Computed substitutions in a minibinder against a DNA polymerase V subunit

The target was the translesion error-prone DNA polymerase V autoproteolytic subunit, possibly a single domain of it.

Target sequence: MHLFLSRSNMPVAVSTLIEIRVPLVGPFVHAGFPSPADDFIEEMIDLNRELIKNPISTYLWRVVGDCMMDVKIFPGDVVVVDRSLIPKHRDVVLVMVDGEPTLKRLNRRGGVMLLHNENAKLPPFTLAEGTEIAIWGVVTDTIRKIRN

Starting minibinder sequence: DDDDDDLSPLELRAFDLAEEVHAAVEDRVERAGLEIEFAVSPVGDSERIYAFIRRPDSDDDDEGVVVANVEEDTDADSIIRRVEEILEERFGVQ

Modelled complex:
């Protein structure tokens, strides 16, 4: 099983950010915090700025399939993919095998990358027997809707 | 390394093969003004090794091409010869 895109097979580019700041309410208790009145709200955050560090290079992809469930990426999730990042050891990457997209975990040893599935309960994943491969981008976040 | 404990014997073998090949060709590729990296990815019950060969000042060569399907008797020398063929055929390196 592997990542499927929408019918258009096109990622959604993130090209414009609107600032919407909401309070981050912390259950976190700061020992020795001098003002108890501030314990309620840790900071004001803008979710777009938290998730989208490089808007020009960042795309959203919908996950179809369950090849990455062991890293908590589930069917129906939307993953945030940044094409500007150099893939590092243990990154989750979006990979194109002869134009077919899939998600893989990356193990890196110097100039060698090993790409593998992160669902130990499934047989070894194969998207397609292709002659070309491209690492399209690094997955930085997943977004899951809980409420229907 | 704890990461390697999650890898199958075939994955580890393919990883080790790719590392051996990389070490063997890296200096030659760099002297030709190129860079090389390898990726290992599953195909069926086997592993496939791809080579990414590119010029440092260009982003044109972002695709990896097959240099091996890892089988019981696959060795580094056969993969090195395939890399050398690609260097000659696609990049003009003698």
């Amino acid at each position: 099983m592997h990542l499927f895109l929408s019918r258009s097979n096109m990622p959604v580019a993130v090209s414009t950010l609107i600032e919407i700041r909401v309070p981050l309410v912390g259950p976190f208790v700061h020992a020795g915090f001098p003002s108890p009145a501030d314990d309620f709200i840790e900071e004001m955050i803008d979710l777009n700025r938290e998730l989208i560090k490089n808007p020009i290079s960042t795309y959203l992809w919908r996950v179809v399939g369950d090849c990455m469930m062991d890293v908590k990426i589930f069917p129906g999730d939307v993953v945030v993919v940044d094409r500007s990042l150099i893939p590092k050891h243990r990154d989750v990457v979006l990979v194109m095998v002869d134009g077919e997209p899939t998600l893989k975990r990356l193990n890196r040893r110097g100039g060698v990358m090993l790409l593998h599935n992160e669902n130990a309960k499934l047989p070894p994943f194969t998207l397609a027997e292709g002659t070309e491969i491209a690492i399209w981008g690094v997955v930085t976040d997943t977004i899951r809707k809980i409420r229907n | 390394d704890d990461d390697d404990d999650d890898l199958s014997p075939l994955e580890l073998r393919a990883f080790d093969l790719a590392e051996e090949v990389h070490a063997a060709v890296e200096d030659r590729v760099e002297r030709a003004g190129l860079e090389i990296e390898f990726a290992v990815s599953p195909v069926g019950d086997s592993e496939r090794i791809y080579a990414f060969i590119r010029r440092p000042d260009s982003d044109d060569d972002d695709e990896g091409v097959v240099v091996a399907n890892v089988e019981e008797d696959t060795d580094a020398d056969s993969i090195i010869r395939r890399v050398e063929e690609i260097l000659e055929e696609r990049f003009g390196v003698q």

None of the binders described here was made or assayed; their structures and their effects on binding are all computed predictions.

1. The first candidate carried F15L. In the starting design, binder F15, on helix 2, packed against target residues N107, R108, R109, V112 and L114. The F15L variant was predicted to bring no gain and no loss, so the starting design remained the working design. L15 kept its packing on R109 and V112 only. Leucine is smaller than phenylalanine but still nonpolar, which may be why the narrower contact was tolerated here.

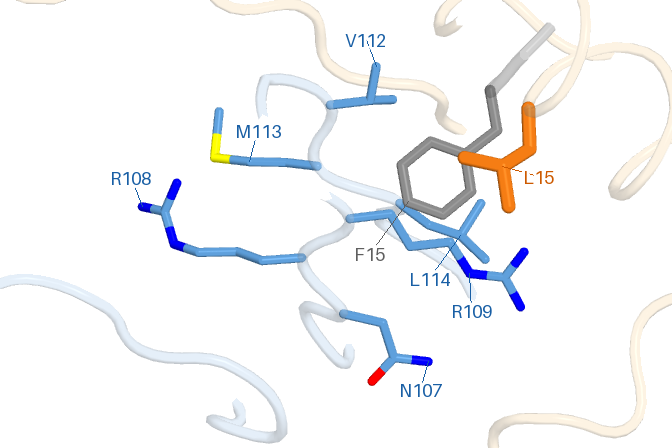
Close-up of F15L, with the old side chain in gray, the new one in orange and target residues, among them R109, V112 and L114, in blue. These views use one predicted model apiece and draw its polar contacts as dashes; the text counts only contacts that most of the models share.

2. The second candidate carried P42M. Binder P42, on strand 1, made only slight contact with target K104, L115, F125 and T126. Under P42M, predicted affinity for the target held steady, and the working design was unchanged. M42 lay just as lightly against K104, L115 and P124, while binder E11 gained packing on L114. One nonpolar residue had replaced another at a spot with little contact to lose, a plausible reason for the small effect.

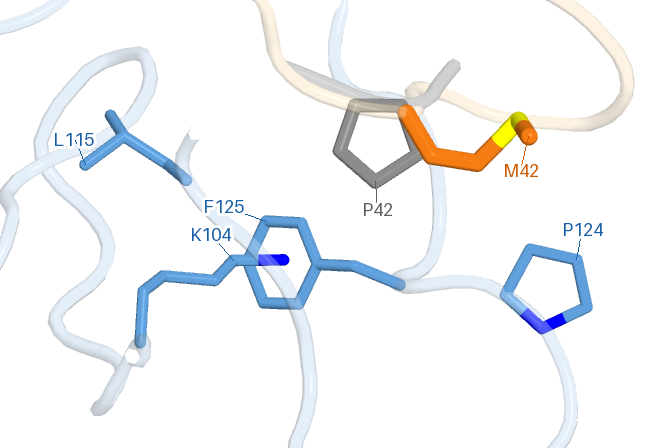
Close-up of P42M beside target residues K104, L115, P124 and F125.

3. The third candidate combined E11G, Y50S and E63L. E11, on helix 2, lightly touched target L114 and H116; Y50, on strand 2, packed on I133; and E63, in a loop, packed on E132 despite the like charge. All told, the triple variant was predicted to bind the target more weakly, and it was set aside. G11 had no steady contact, whereas S50 still packed on I133 and L63 on E132. The pose also shifted, and F15 lost its packing on N107 and R108. The loss of E11's side chain may have contributed, but the three effects cannot be separated.

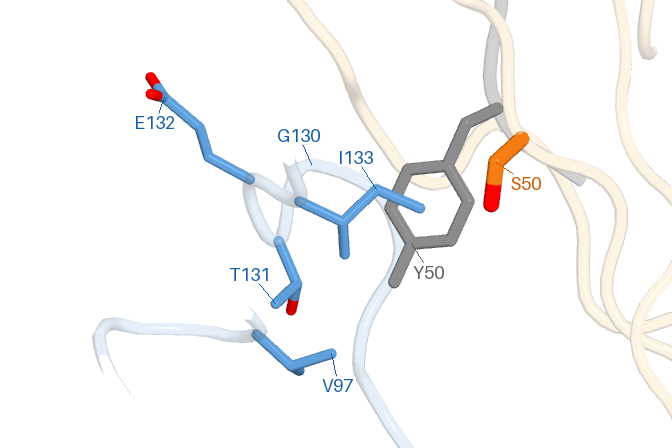
Close-up of Y50S beside target residues V97, G130, T131, E132 and I133.

4. The fourth candidate carried F52L. Binder F52, on strand 2, packed on target M113 and I133. Given F52L, the variant was expected to surpass the running best in binding the target, and it became the working design. L52 itself made only slight contact with M113 and I133. Elsewhere, E11 gained packing on L114 and E37 on M113, while D3 lost its salt bridge with R90. These contacts do not clearly explain the gain; the smaller nonpolar side chain may simply have suited the site better.

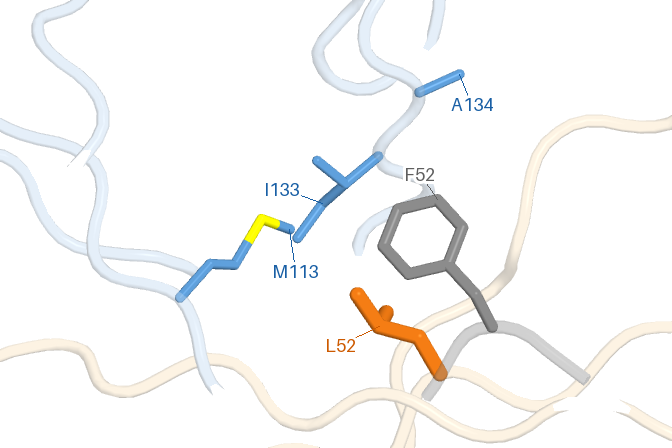
Close-up of F52L beside target residues M113, I133 and A134.

5. The fifth candidate added D61E to that design. Binder D61, in a loop, packed on target A134 and lay close to the like-charged E132. Model output for D61E indicated unaltered binding to the target, and the working design stayed as it was. The side chain of E61 formed a hydrogen bond to the backbone of G99 and packed on E132 and A134, but E63 lost its packing on E132. Both acids carry the same charge, so the repulsion from E132 probably persisted and may have offset the new bond.

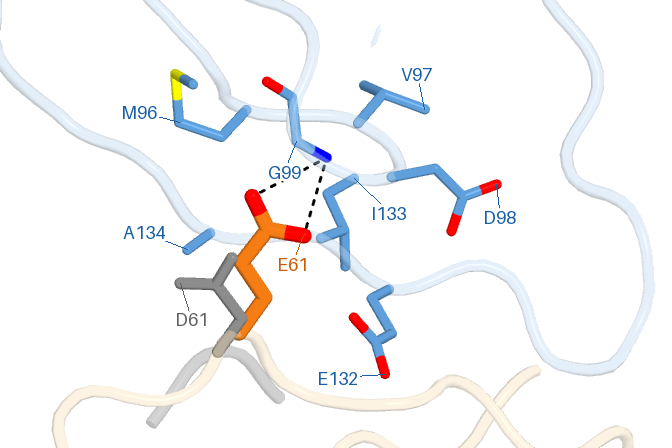
Close-up of D61E beside target residues including G99, E132 and A134.

6. The sixth candidate combined E37L, A39V and V40I, all on strand 1. E37 formed a salt bridge with target R108 and packed on G111 and M113; A39 packed on M113; and V40 packed on L114 while its backbone was hydrogen-bonded to that of M113. The E37L/A39V/V40I variant was predicted to bind the target better and became the working design. L37 reached L3 and F4 as well as G111 and M113, V39 added L127, and I40 added V112 while keeping its backbone bond. Greater nonpolar contact probably outweighed the lost salt bridge, although no single substitution can be credited.

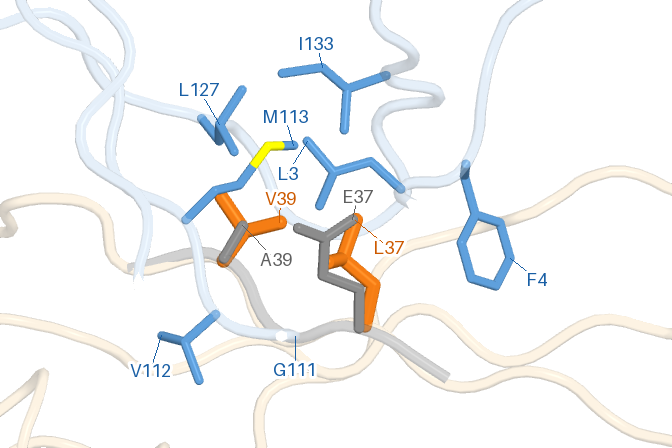
Close-up of E37L and A39V beside target residues including L3, F4, M113 and L127.

7. The seventh candidate returned to position 15 with F15M. In the new working design, F15 packed on target N107, R108, R109, V112, M113 and L114. Under F15M, predicted affinity for the target went down sharply, and the substitution was not kept. M15 retained R108, R109 and V112, but the pose shifted, and the bond between the backbones of G64 and G130 was lost. Methionine lacks the aromatic ring, yet so did the leucine tolerated earlier in the starting design, so the contacts at this position do not fully explain the drop.

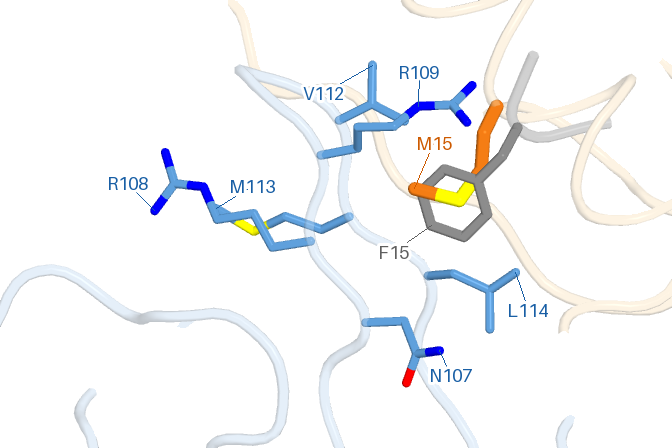
Close-up of F15M beside target residues N107, R108, R109, V112, M113 and L114.

8. The eighth candidate carried G64D. Binder G64, in a loop, was joined to target G130 by a backbone-to-backbone hydrogen bond. All told, the G64D variant was predicted to bind the target far more weakly, and the working design was retained. The model did not place D64 with confidence, so no new contacts could be read. A charged side chain where glycine has none may have disturbed this backbone pairing.

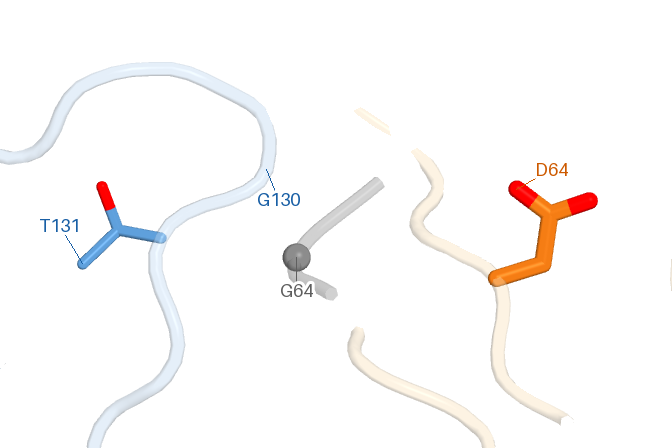
Close-up of G64D, with the variant laid onto the earlier design's pose, beside target residues G130 and T131.

9. The ninth candidate combined E19L, Y50R and E63Y. E19, on helix 2, packed on target R109 and formed a salt bridge with it. Y50 packed on L127, A128 and E129, and its side chain was hydrogen-bonded to the backbone of L127; E63 packed on G130. Given these three substitutions, the variant was expected to fall far short of the running best in binding the target, and it was dropped. L19 packed on R109 and V112, R50 moved to the backbone of T131 and to I133, and Y63 only grazed E132. The pose shifted, and D16 also lost its salt bridge with R109. Losing negative charge opposite R109 probably hurt, but the shares of the three changes are unknown.

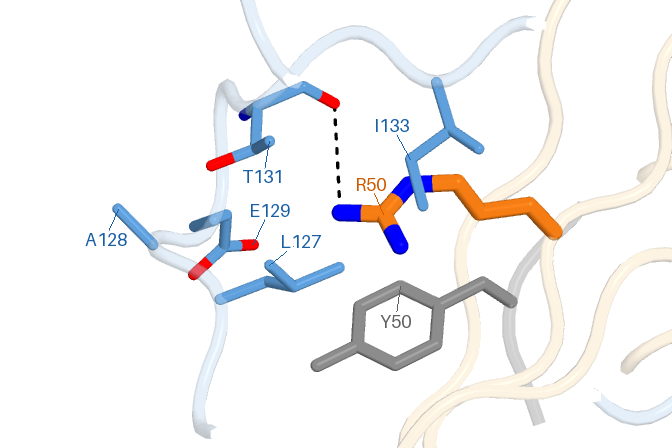
Close-up of Y50R beside target residues L127, A128, E129, T131 and I133.

10. The tenth candidate carried Y50W alone, replacing the tyrosine that packed on target L127, A128 and E129 and bonded to the backbone of L127. Model output for Y50W indicated impaired binding to the target, and Y50 was kept. W50 packed on the same three residues but lacked the hydrogen bond. That polar loss is a likely reason, although the backbone bond between G64 and G130 also disappeared.

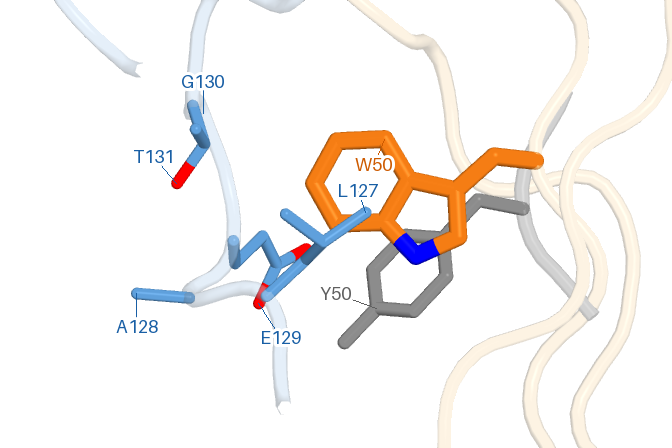
Close-up of Y50W beside target residues L127, A128, E129, G130 and T131.

11. The eleventh candidate combined S41Q, R54I and D57W. S41, on strand 1, packed on target L127 and hydrogen-bonded to its backbone through the side chain. R54, on strand 2, packed on F4 near the like-charged R7, and D57, in a loop, lay at the edge of R7. The S41Q/R54I/D57W variant was predicted to bind the target much worse, and it was not carried forward. None of the three new residues was placed confidently, so the contacts offer no explanation, and the loss cannot be assigned to any one of them.

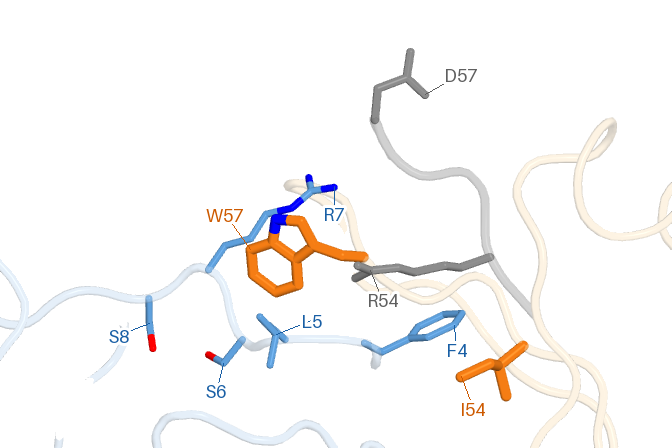
Close-up of D57W and R54I, with the variant laid onto the earlier design's pose, beside target residues F4, L5, S6, R7 and S8.

12. The twelfth candidate carried F15D, at the helix 2 position that packed on target N107 through R109 and V112 through L114. Under F15D, predicted affinity for the target fell steeply, and F15 stayed. The model gave no reliable placement for D15. A charged side chain is a poor match for nonpolar V112, M113 and L114, which probably counted against it.

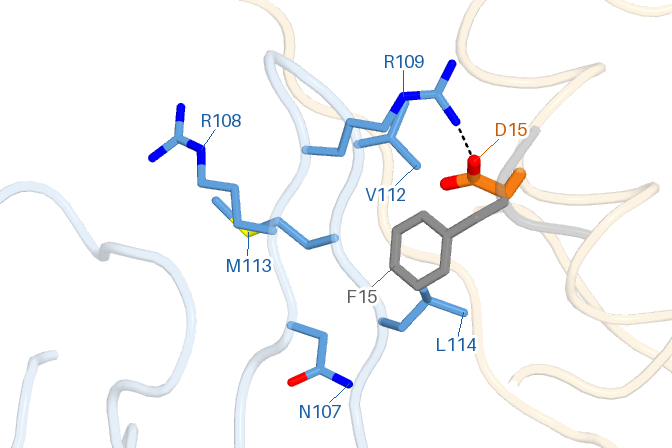
Close-up of F15D beside target residues N107, R108, R109, V112, M113 and L114.

13. The thirteenth candidate combined D6E, L37F and D57L. D6, on helix 1, had no steady contact; L37 packed on target L3, F4, G111 and M113; and D57 lay at the edge of R7. All told, the triple variant was predicted to bind the target more weakly, and the working design stood. F37 kept G111 and M113 but lost L3 and F4, L57 had no steady contact, and the pose shifted. The bulkier ring may have suited position 37 less well than leucine, but the other two changes cloud that reading.

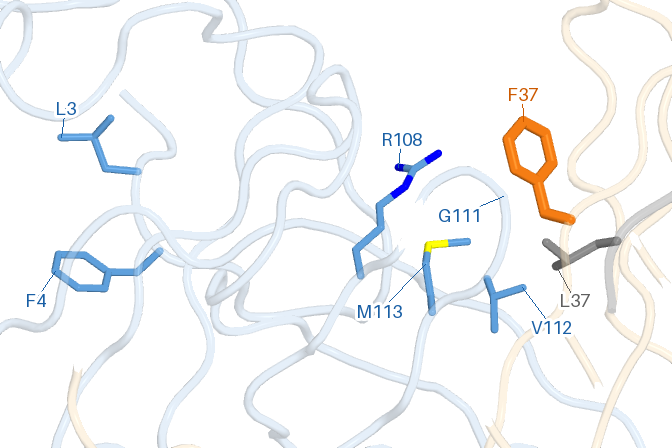
Close-up of L37F beside target residues including L3, F4, G111 and M113.

14. The fourteenth candidate carried E35R. Binder E35, on strand 1, packed on target F4. Given E35R, the variant was expected to fall short of the running best in binding the target, and E35 was retained. R35 made no steady contact, and V39 lost its packing on L127. The reversed charge may have displaced the side chain from F4.

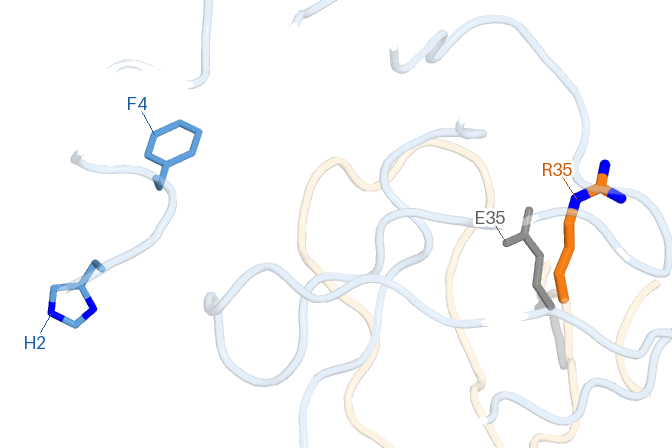
Close-up of E35R beside target residues H2 and F4.

15. The fifteenth candidate carried E19A, which tested on its own the residue that packed on target R109 and formed a salt bridge with it. Model output for E19A indicated impaired binding to the target, and E19 was kept. A19 made only slight contact with V112. The missing negative charge opposite R109 is the likeliest reason.

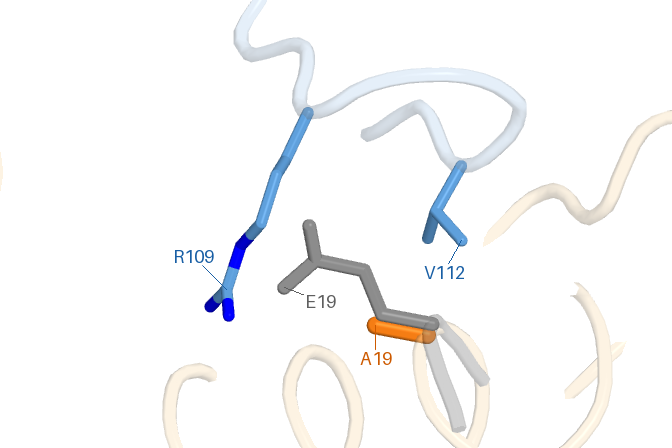
Close-up of E19A beside target residues R109 and V112.

16. The sixteenth candidate carried F38V. Binder F38, on strand 1, packed on target V112, and its backbone was hydrogen-bonded to those of G111 and M113. The F38V variant was predicted to bind the target far worse, and F38 stayed. V38 kept all of these contacts, but F15 lost its packing on M113. Valine's smaller side chain probably filled the site less well.

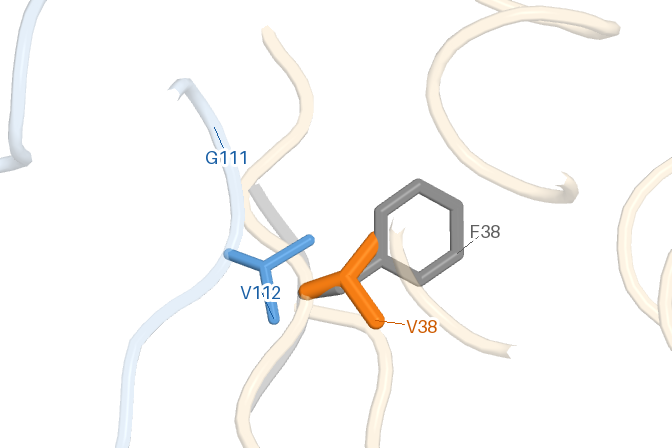
Close-up of F38V beside target residues G111 and V112.

The best design overall was therefore the starting sequence with F52L, E37L, A39V and V40I, and it was predicted to bind better than the start.

Final minibinder sequence: DDDDDDLSPLELRAFDLAEEVHAAVEDRVERAGLEILFVISPVGDSERIYALIRRPDSDDDDEGVVVANVEEDTDADSIIRRVEEILEERFGVQ

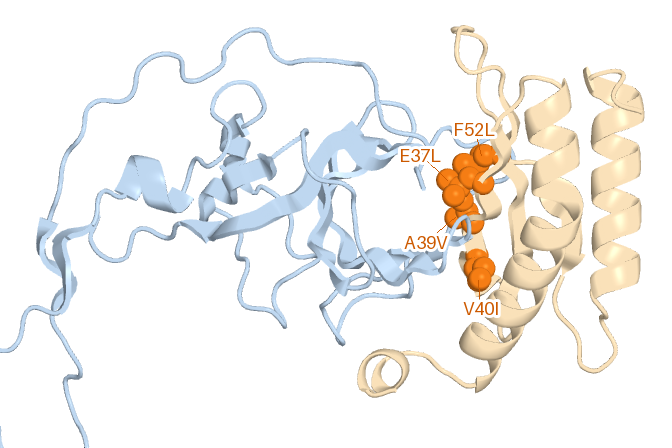
The whole final complex, with the target in pale blue, the binder in pale orange and the side chains that differ from the start as orange spheres.

Taken together, the predictions favor a nonpolar core flanked by a few well-placed polar groups. On helix 2, position 15 faced target N107 to R109 and V112 to L114 and favored phenylalanine: aspartate and methionine were costly in the later design, although leucine was neutral in the starting one. Position 19 favored an acid opposite R109. D16 formed a salt bridge with the same arginine but was never varied.

On strand 1, position 38 favored a large aromatic side chain against V112. Leucine at 37, valine at 39 and isoleucine at 40 were favored as a group, covering L3, F4, M113 and L127 among others; their separate worth is unknown. E35 was preferred to arginine beside F4. On strand 2, leucine was favored at 52, and tyrosine at 50, where it combined packing with a hydrogen bond to the backbone of L127. In the loop, G64 was best left without a side chain. Positions 42 and 61 tolerated the similar residues tried there.

The predictions advise against placing a charge at position 15, removing the acid at 19, or trimming the aromatic residue at 38. Changes at 11, 41, 54, 57 and 63 were tried only in combinations that fared worse, so their individual effects remain open.